User: The target is the BRCT domain of the Pescadillo homolog from Nematostella vectensis, and the binder is an antibody Fv.

Target: RLKNLFSECKVFLSREVPRETLVFMIRSFGGQVSWDVSTAIGATFAETDESITHQIVDRPSQGHQFLSRYYIQPQWVADSINQGKLLPVEEYFP

Starting design: VH: QVQLVQSGAEVKKPGASVKVSCKASGYNFKYLGTNWMRQAPGQGLEWMGWIIAIWRQAKYADKFQGRVTFTLDTSISTAYMELSRLRSDDTAVYYCARLKLRSLELDYWGQGTLVTVSS VL: DVVMTQSPLSLPVTLGQPASISCRSSQSFDSKYQRDKFHWYLQKPGQSPQLLIYKASKRFSGVPDRFSGSGSGTDFTLKISRVEAEDVGVYYCMQALQDPFTFGQGTKLEIK

Predicted structure:
Amino acid sequence: RLKNLFSECKVFLSREVPRETLVFMIRSFGGQVSWDVSTAIGATFAETDESITHQIVDRPSQGHQFLSRYYIQPQWVADSINQGKLLPVEEYFP
Amino acid sequence: QVQLVQSGAEVKKPGASVKVSCKASGYNFKYLGTNWMRQAPGQGLEWMGWIIAIWRQAKYADKFQGRVTFTLDTSISTAYMELSRLRSDDTAVYYCARLKLRSLELDYWGQGTLVTVSS
Amino acid sequence: DVVMTQSPLSLPVTLGQPASISCRSSQSFDSKYQRDKFHWYLQKPGQSPQLLIYKASKRFSGVPDRFSGSGSGTDFTLKISRVEAEDVGVYYCMQALQDPFTFGQGTKLEIK
């Protein structure tokens, strides 16, 4: 059951977050994850993908915002794993 | 409980400006959007745009570009819509509504503010 | 702009009978994420609009189960299984798929 914790999540990682750790956590629990191709190989979807559900950020965002996703801090991922459920996103808004 | 309370009706002359307020309660105002719509007498709903405090960003429908400004005062959980260079066809009820992220539904609406523009 | 076309625009219904309202979009909603941007609102006489159905098919809090929404692609339908007096008002479909967000023209439901 926990292995599917993120099965409904399609996550995009912003440049300022710890990519390797987050990729491991999200994929280990059934989630899709990608990043900007310019930062590392292996990206599978772009920031412009409208089906992205969450974008992980670690600072107040400036510039273009996509209304179809939540912008949340990395702690949401770890805390959700620790509690075995997807936590409310409001506590993790930057 | 979520509530949006708007300022009262206004009567304006052509060429003037109007500023409508929308005070939110029952949710964290800073993290959700506030959408603005209007409805001319006997007509349907027209989208004017949205504003989100934490993004410091507003989007305006092209029709209103250059005439409308959305602002916020997060200390009192209040959104404002200012429409300038009013003309008679701006006569309408103006609504604010809470904009949910992801699916972008407007789940709670203010009571509306009638703005009448007449010479 | 995405054009949302409702039919009928006027819908007189006998109490207790079913009602059906159609909304056709000029742009297709082919994925779940796109259909999640389609919503229905009800504006009762003298009131603000209120959310009725969101994500094409989900009833908002407090909406009776006699209301249902369905659809995909360009065609969406709101159904009322048994019309009650409190259902009188103007029904609007709305798309939030792209800017500008647009509403249908409205369907006025009346008891005949």

How does this design sit on the target?

Reply: All structures and binding effects here are computed, and none is measured. H: and L: mark the binder's heavy and light chains, and target residues have no prefix. Numbering runs sequentially along each chain, not by an antibody scheme.

The heavy chain gathers around the target loop bearing Leu67, which meets H:Trp50 and H:Trp55 from CDR-H2 and H:Leu104 from CDR-H3. Also in CDR-H3, H:Arg102 forms a backbone-to-backbone hydrogen bond with Leu67 and joins H:Leu101 against Tyr70 on the adjoining strand. H:Tyr31 rests on Phe93, while L:Tyr33 meets Ser51 and L:Lys37 hydrogen-bonds to Ser68.

Each round is compared with the working design, the best so far.

User: The first round is L:Y33R, replacing the CDR-L1 tyrosine that lies against Ser51. Would it hurt the binder's predicted grip?

Reply: Yes, it is predicted to weaken binding greatly. No reliable placement on the target emerges, so there are no new contacts to read. A flexible, charged chain may be a poor substitute for a flat ring here.

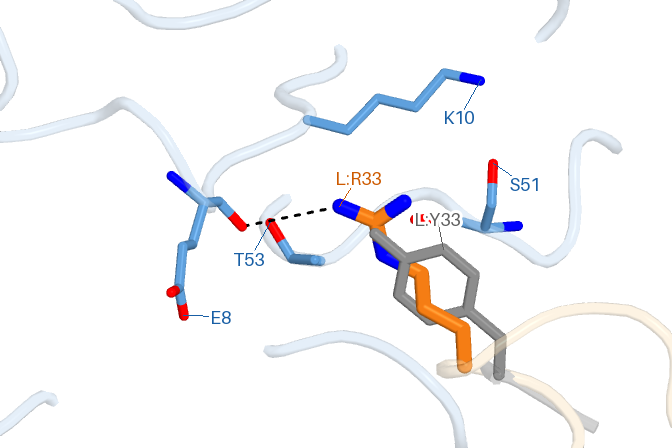
L:Y33R near target Glu8, Lys10, Ser51 and Thr53, with the old side chain gray, the new one orange and target residues blue. Throughout, dashed lines are the polar contacts of just the one model drawn; the discussion ignores those that don't recur across predictions.

User: H:Trp55 lies across Gln65, Phe66, Leu67 and Tyr71. Is H:W55D tolerated without loss of predicted affinity?

Reply: No, computed affinity falls sharply, and the bound arrangement is too uncertain to describe. Small, charged aspartate probably cannot cover this largely hydrophobic patch as the broad indole does.

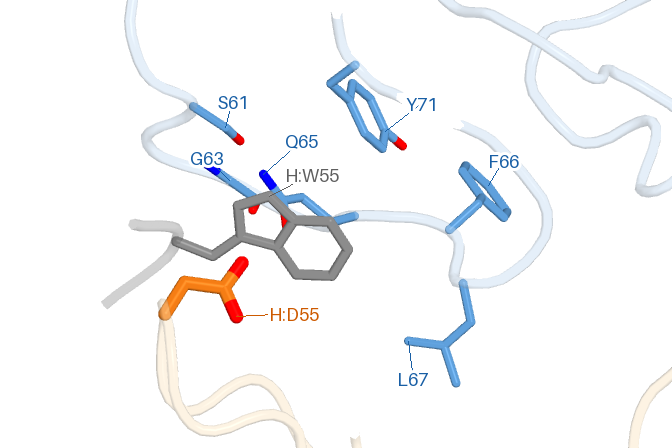
H:W55D with target Ser61, Gly63, Gln65, Phe66, Leu67 and Tyr71.

User: H:Gly33 in CDR-H1 has no consistent target contact. Is the modelled effect of H:G33P enhancing, neutral or detrimental?

Reply: Enhancing, by the prediction, so it enters the working design. Proline touches Leu67, and H:Leu101 now reaches that residue too. The ring plausibly fills space that glycine leaves empty, and it may also stiffen the loop.

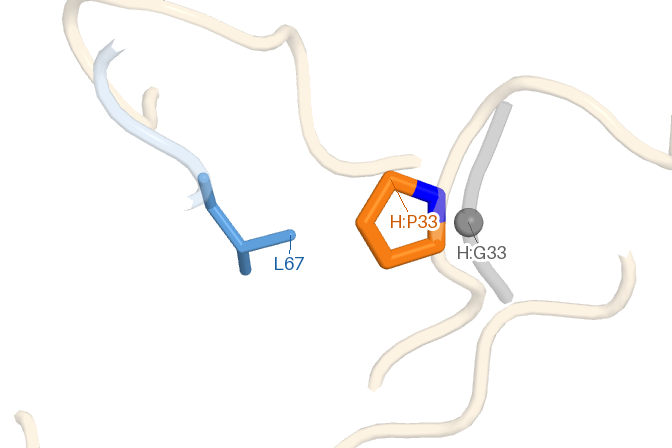
H:G33P beside target Leu67.

User: H:Arg102 now contacts Thr53, Ser68, Arg69 and Tyr70, and hydrogen-bonds to the backbones of Leu67 and Ser68. Would H:R102N be expected to raise or lower binding?

Reply: It is expected to lower it. Asparagine keeps the hydrogen bonds and the Tyr70 contact but no longer packs against Thr53, Ser68 or Arg69. It seems too short to span that surface.

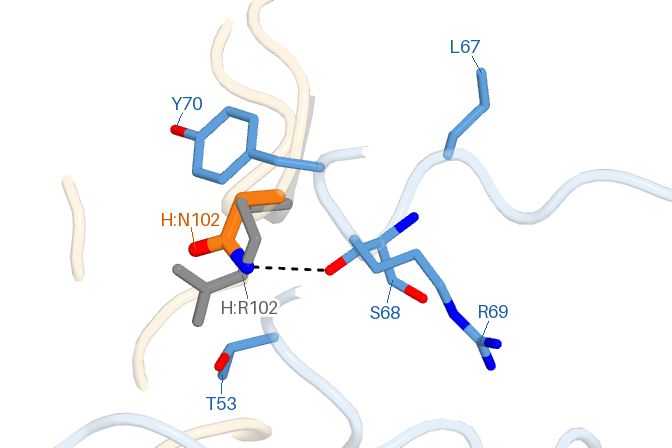
H:R102N with target Thr53, Leu67, Ser68, Arg69 and Tyr70.

User: In the working design, L:Lys37 of CDR-L1 only grazes Ser68. Does L:K37L favour or disfavour modelled binding?

Reply: The prediction is that it disfavours it. Leucine finds no lasting contact, and H:Arg102 loses its packing against Arg69, although H:Gln57 gains a hydrogen bond to the Gly63 backbone. Lysine's charge may matter more than its light touch suggests.

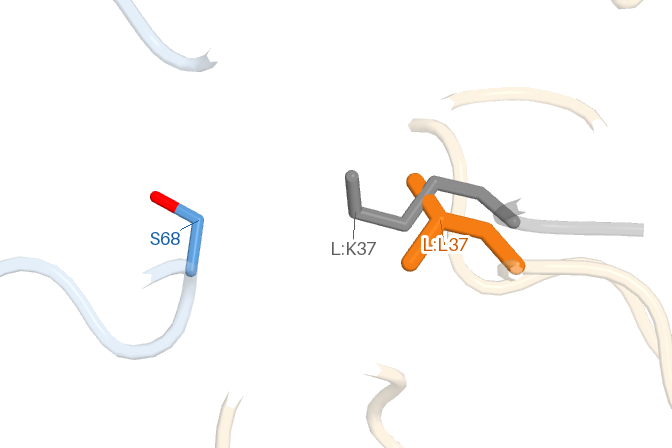
L:K37L beside target Ser68.

User: H:Ile52 in CDR-H2 just brushes Leu67. Assume H:I52V is introduced. Is binding predicted to drop?

Reply: Yes, it is predicted to drop. Valine, one carbon smaller, loses even that faint contact, probably leaving a gap beside Leu67.

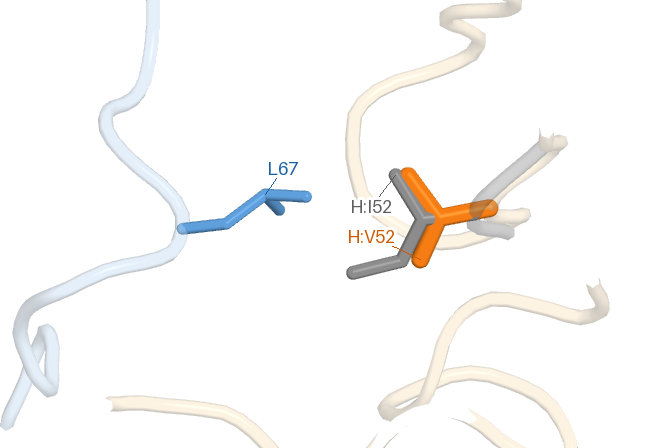
H:I52V beside target Leu67.

User: H:R102L replaces the arginine spanning Thr53 and Leu67 through Tyr70. Would it hurt the predicted grip?

Reply: Yes, modelled binding weakens. Leucine retains Thr53, Tyr70 and the backbone bond to Leu67, but loses Arg69 and Ser68, including the hydrogen bond there. A purely hydrophobic side chain apparently does only part of arginine's job.

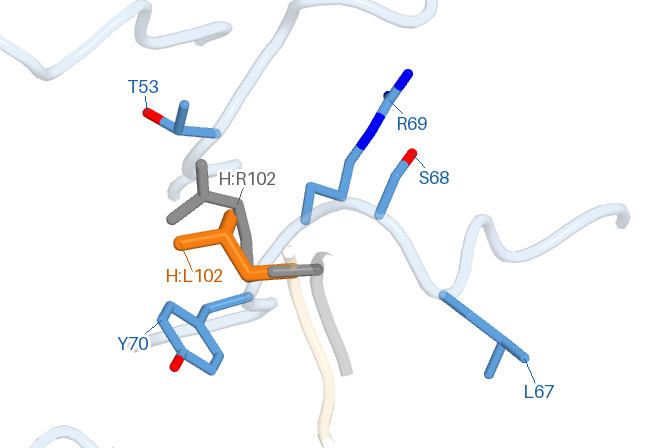
H:R102L with target Thr53, Leu67, Ser68, Arg69 and Tyr70.

User: L:Asp99 in CDR-L3 makes no regular contact with the target. Is L:D99E tolerated without loss of computed affinity?

Reply: Yes, and computed affinity improves greatly, so it joins H:G33P in the working design. Glutamate has no regular contact either, but elsewhere H:Tyr31 gains Glu90 on a target helix, H:Ile54 gains Phe93, and H:Trp55 gains Ser61. The Fv may settle differently, though the contacts do not explain how one extra methylene would cause that.

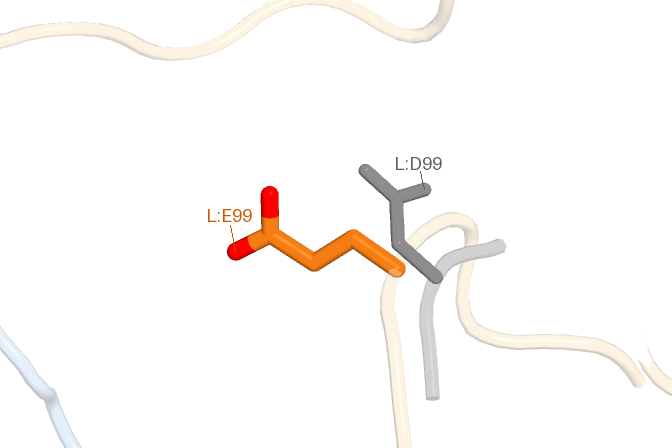
L:D99E, with no target residue close enough to be drawn.

User: L:Tyr33 still rests on Ser51. How would you classify L:Y33L: enhancing, neutral or detrimental?

Reply: Strongly detrimental to predicted affinity. Leucine also touches Ser51, but H:Tyr31 loses Glu90 and H:Ile54 loses Phe93. Since arginine fares badly here too, tyrosine's ring or hydroxyl may help seat the whole Fv.

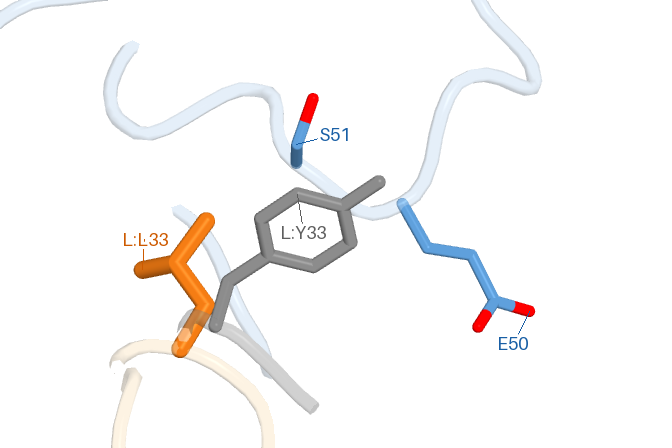
L:Y33L with target Glu50 and Ser51.

User: H:Arg102 currently lies against Thr53, Arg69 and Tyr70 and bonds to the Leu67 and Ser68 backbones. Would H:R102K be expected to raise or lower binding?

Reply: Lower it, and by a large predicted margin. Lysine packs against Thr53, Ser68, Arg69 and Tyr70 and keeps the Leu67 bond, but the hydrogen bond to Ser68 disappears. Length and charge seem insufficient without arginine's flat guanidinium group and its hydrogen-bond donors.

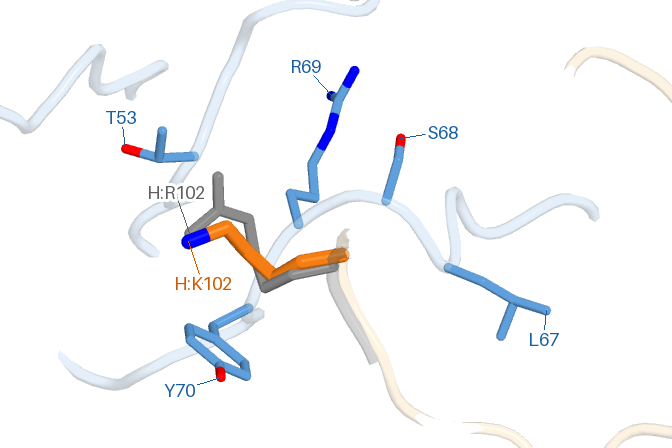
H:R102K with target Thr53, Leu67, Ser68, Arg69 and Tyr70.

User: H:Trp50 presses against Leu67. Does H:W50L favour or disfavour predicted binding?

Reply: It disfavours predicted binding. Leucine hardly reaches Leu67, and H:Pro33 loses that residue as well, while H:Tyr31 parts from Glu90 and H:Ile54 from Phe93. The bulky indole probably forms a wall beside Leu67 and supports the surrounding loops.

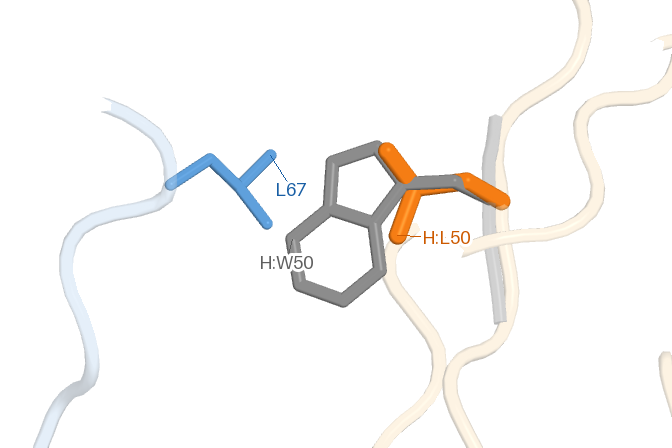
H:W50L beside target Leu67.

User: H:Tyr31 in CDR-H1 leans on Glu90 and Phe93. Suppose H:Y31K is introduced. Is binding predicted to drop?

Reply: Yes, a drop is predicted. Lysine still touches Phe93 and hydrogen-bonds to the Glu90 backbone, but that apparently does not repay the loss of an aromatic face.

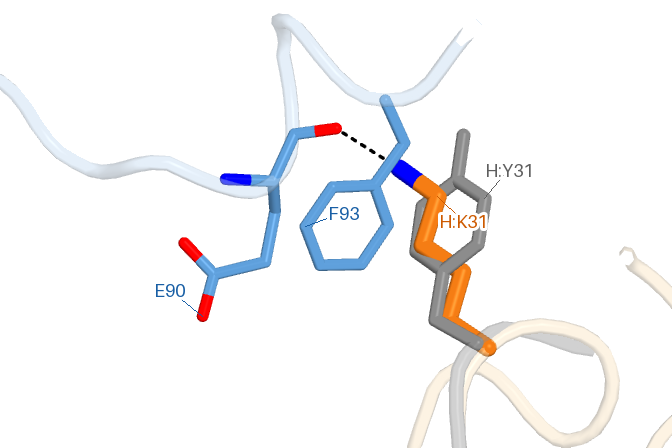
H:Y31K with target Glu90 and Phe93.

User: L:K37E reverses the charge of the lysine that skims Ser68. Would it hurt the modelled grip?

Reply: Yes, modelled binding is far weaker. Glutamate still skims Ser68, H:Leu104 gains contact with that serine, and L:Lys32 forms a salt bridge with Glu8. However, the heavy-chain contacts with Glu90 and Ser61 vanish, as does that of H:Ile54 with Phe93. Removing the positive charge costs something and reversing it costs more, which suggests an electrostatic role, perhaps involving nearby Glu50.

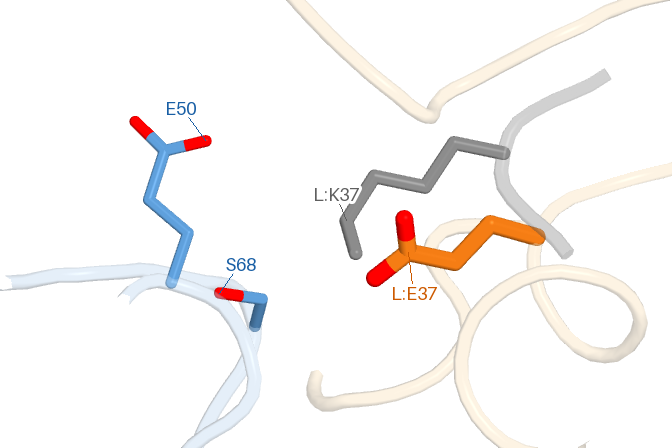
L:K37E with target Glu50 and Ser68.

User: H:R102T replaces the arginine that touches Thr53, Arg69 and Tyr70 and bonds to Leu67 and Ser68. Is it tolerated without loss of predicted affinity?

Reply: No, the predicted loss is large, and no dependable bound structure results. Short, beta-branched threonine presumably lacks the reach and may disturb the backbone pairing, but there are no contacts to confirm this.

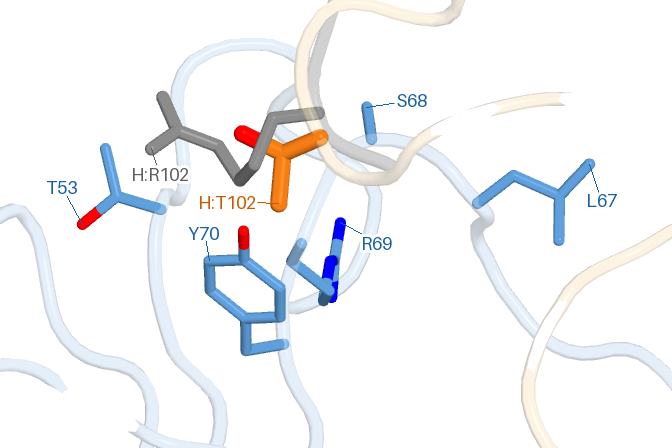
H:R102T with target Thr53, Leu67, Ser68, Arg69 and Tyr70.

User: In the present working design, H:Ile52 has no stable target contact. Is H:I52F enhancing, neutral or detrimental?

Reply: It enhances computed affinity and is carried forward. Phenylalanine packs against Leu67, although H:Pro33 gives up its own contact there and H:Trp55 loses Ser61. Given the poorer result with valine, this position seems to reward a hydrophobic side chain large enough to reach Leu67.

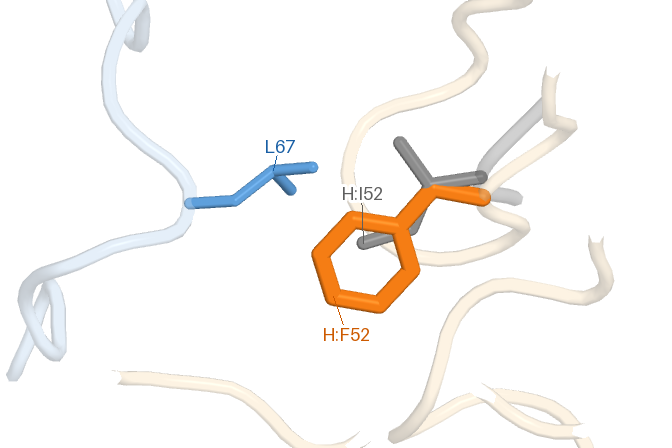
H:I52F beside target Leu67.

User: H:Y31F removes the hydroxyl from the tyrosine lying on Glu90 and Phe93. Would it be expected to raise or lower binding?

Reply: Neither, as predicted binding stays about level, and the working design keeps tyrosine. Phenylalanine touches the same residues, which suggests that the ring does the work and the hydroxyl adds little.

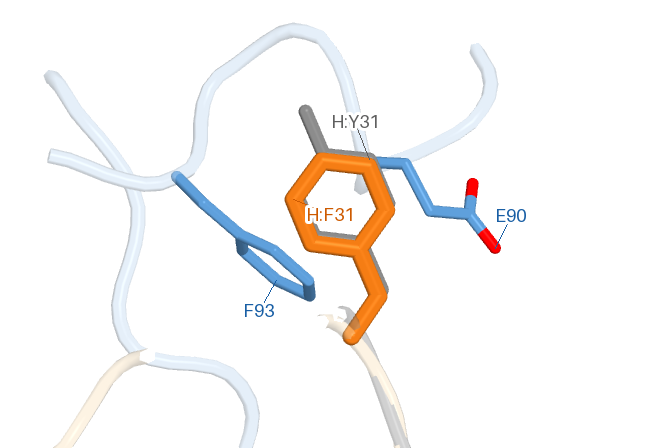
H:Y31F with target Glu90 and Phe93.

User: Which design ranks highest overall?

Reply: The one carrying H:G33P, H:I52F and L:D99E. Its predicted binding is far better than that of the starting design, and its interface is modelled with confidence.

Final design: VH: QVQLVQSGAEVKKPGASVKVSCKASGYNFKYLPTNWMRQAPGQGLEWMGWIFAIWRQAKYADKFQGRVTFTLDTSISTAYMELSRLRSDDTAVYYCARLKLRSLELDYWGQGTLVTVSS VL: DVVMTQSPLSLPVTLGQPASISCRSSQSFDSKYQRDKFHWYLQKPGQSPQLLIYKASKRFSGVPDRFSGSGSGTDFTLKISRVEAEDVGVYYCMQALQEPFTFGQGTKLEIK

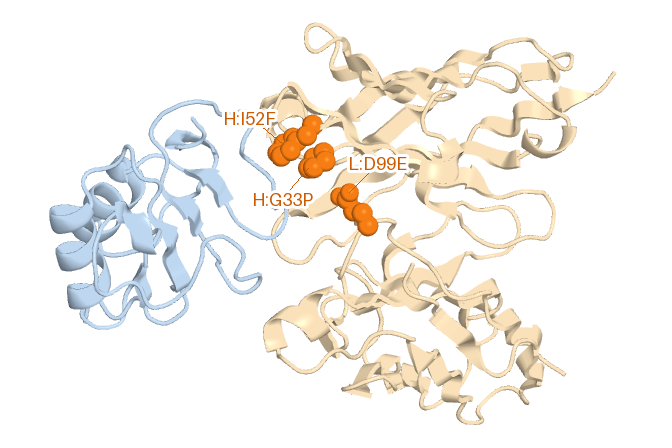
The whole final complex, with the target pale blue, the binder pale orange and side chains that differ from the start shown as orange spheres.

User: What does this target want from a binder?

Reply: The predictions favour a close hydrophobic enclosure of Leu67, built from aromatic H:Trp50, H:Phe52 and H:Trp55 alongside H:Leu101 and H:Leu104, with H:Pro33 preferred to glycine nearby. They favour H:Arg102, the only residue tried there that both spans Thr53, Arg69 and Tyr70 and hydrogen-bonds to the Ser68 backbone.

Around that core, they favour an aromatic ring at H:31 against Glu90 and Phe93, tyrosine at L:33 against Glu50 and Ser51, and positively charged lysine at L:37. Glutamate is preferred to aspartate at L:99, for reasons the contacts leave open.

The predictions argue against shrinking the side chains around Leu67, replacing H:Arg102 even with lysine, trading the interface rings for aliphatic or charged groups, and putting a hydrophobic or acidic residue at L:37.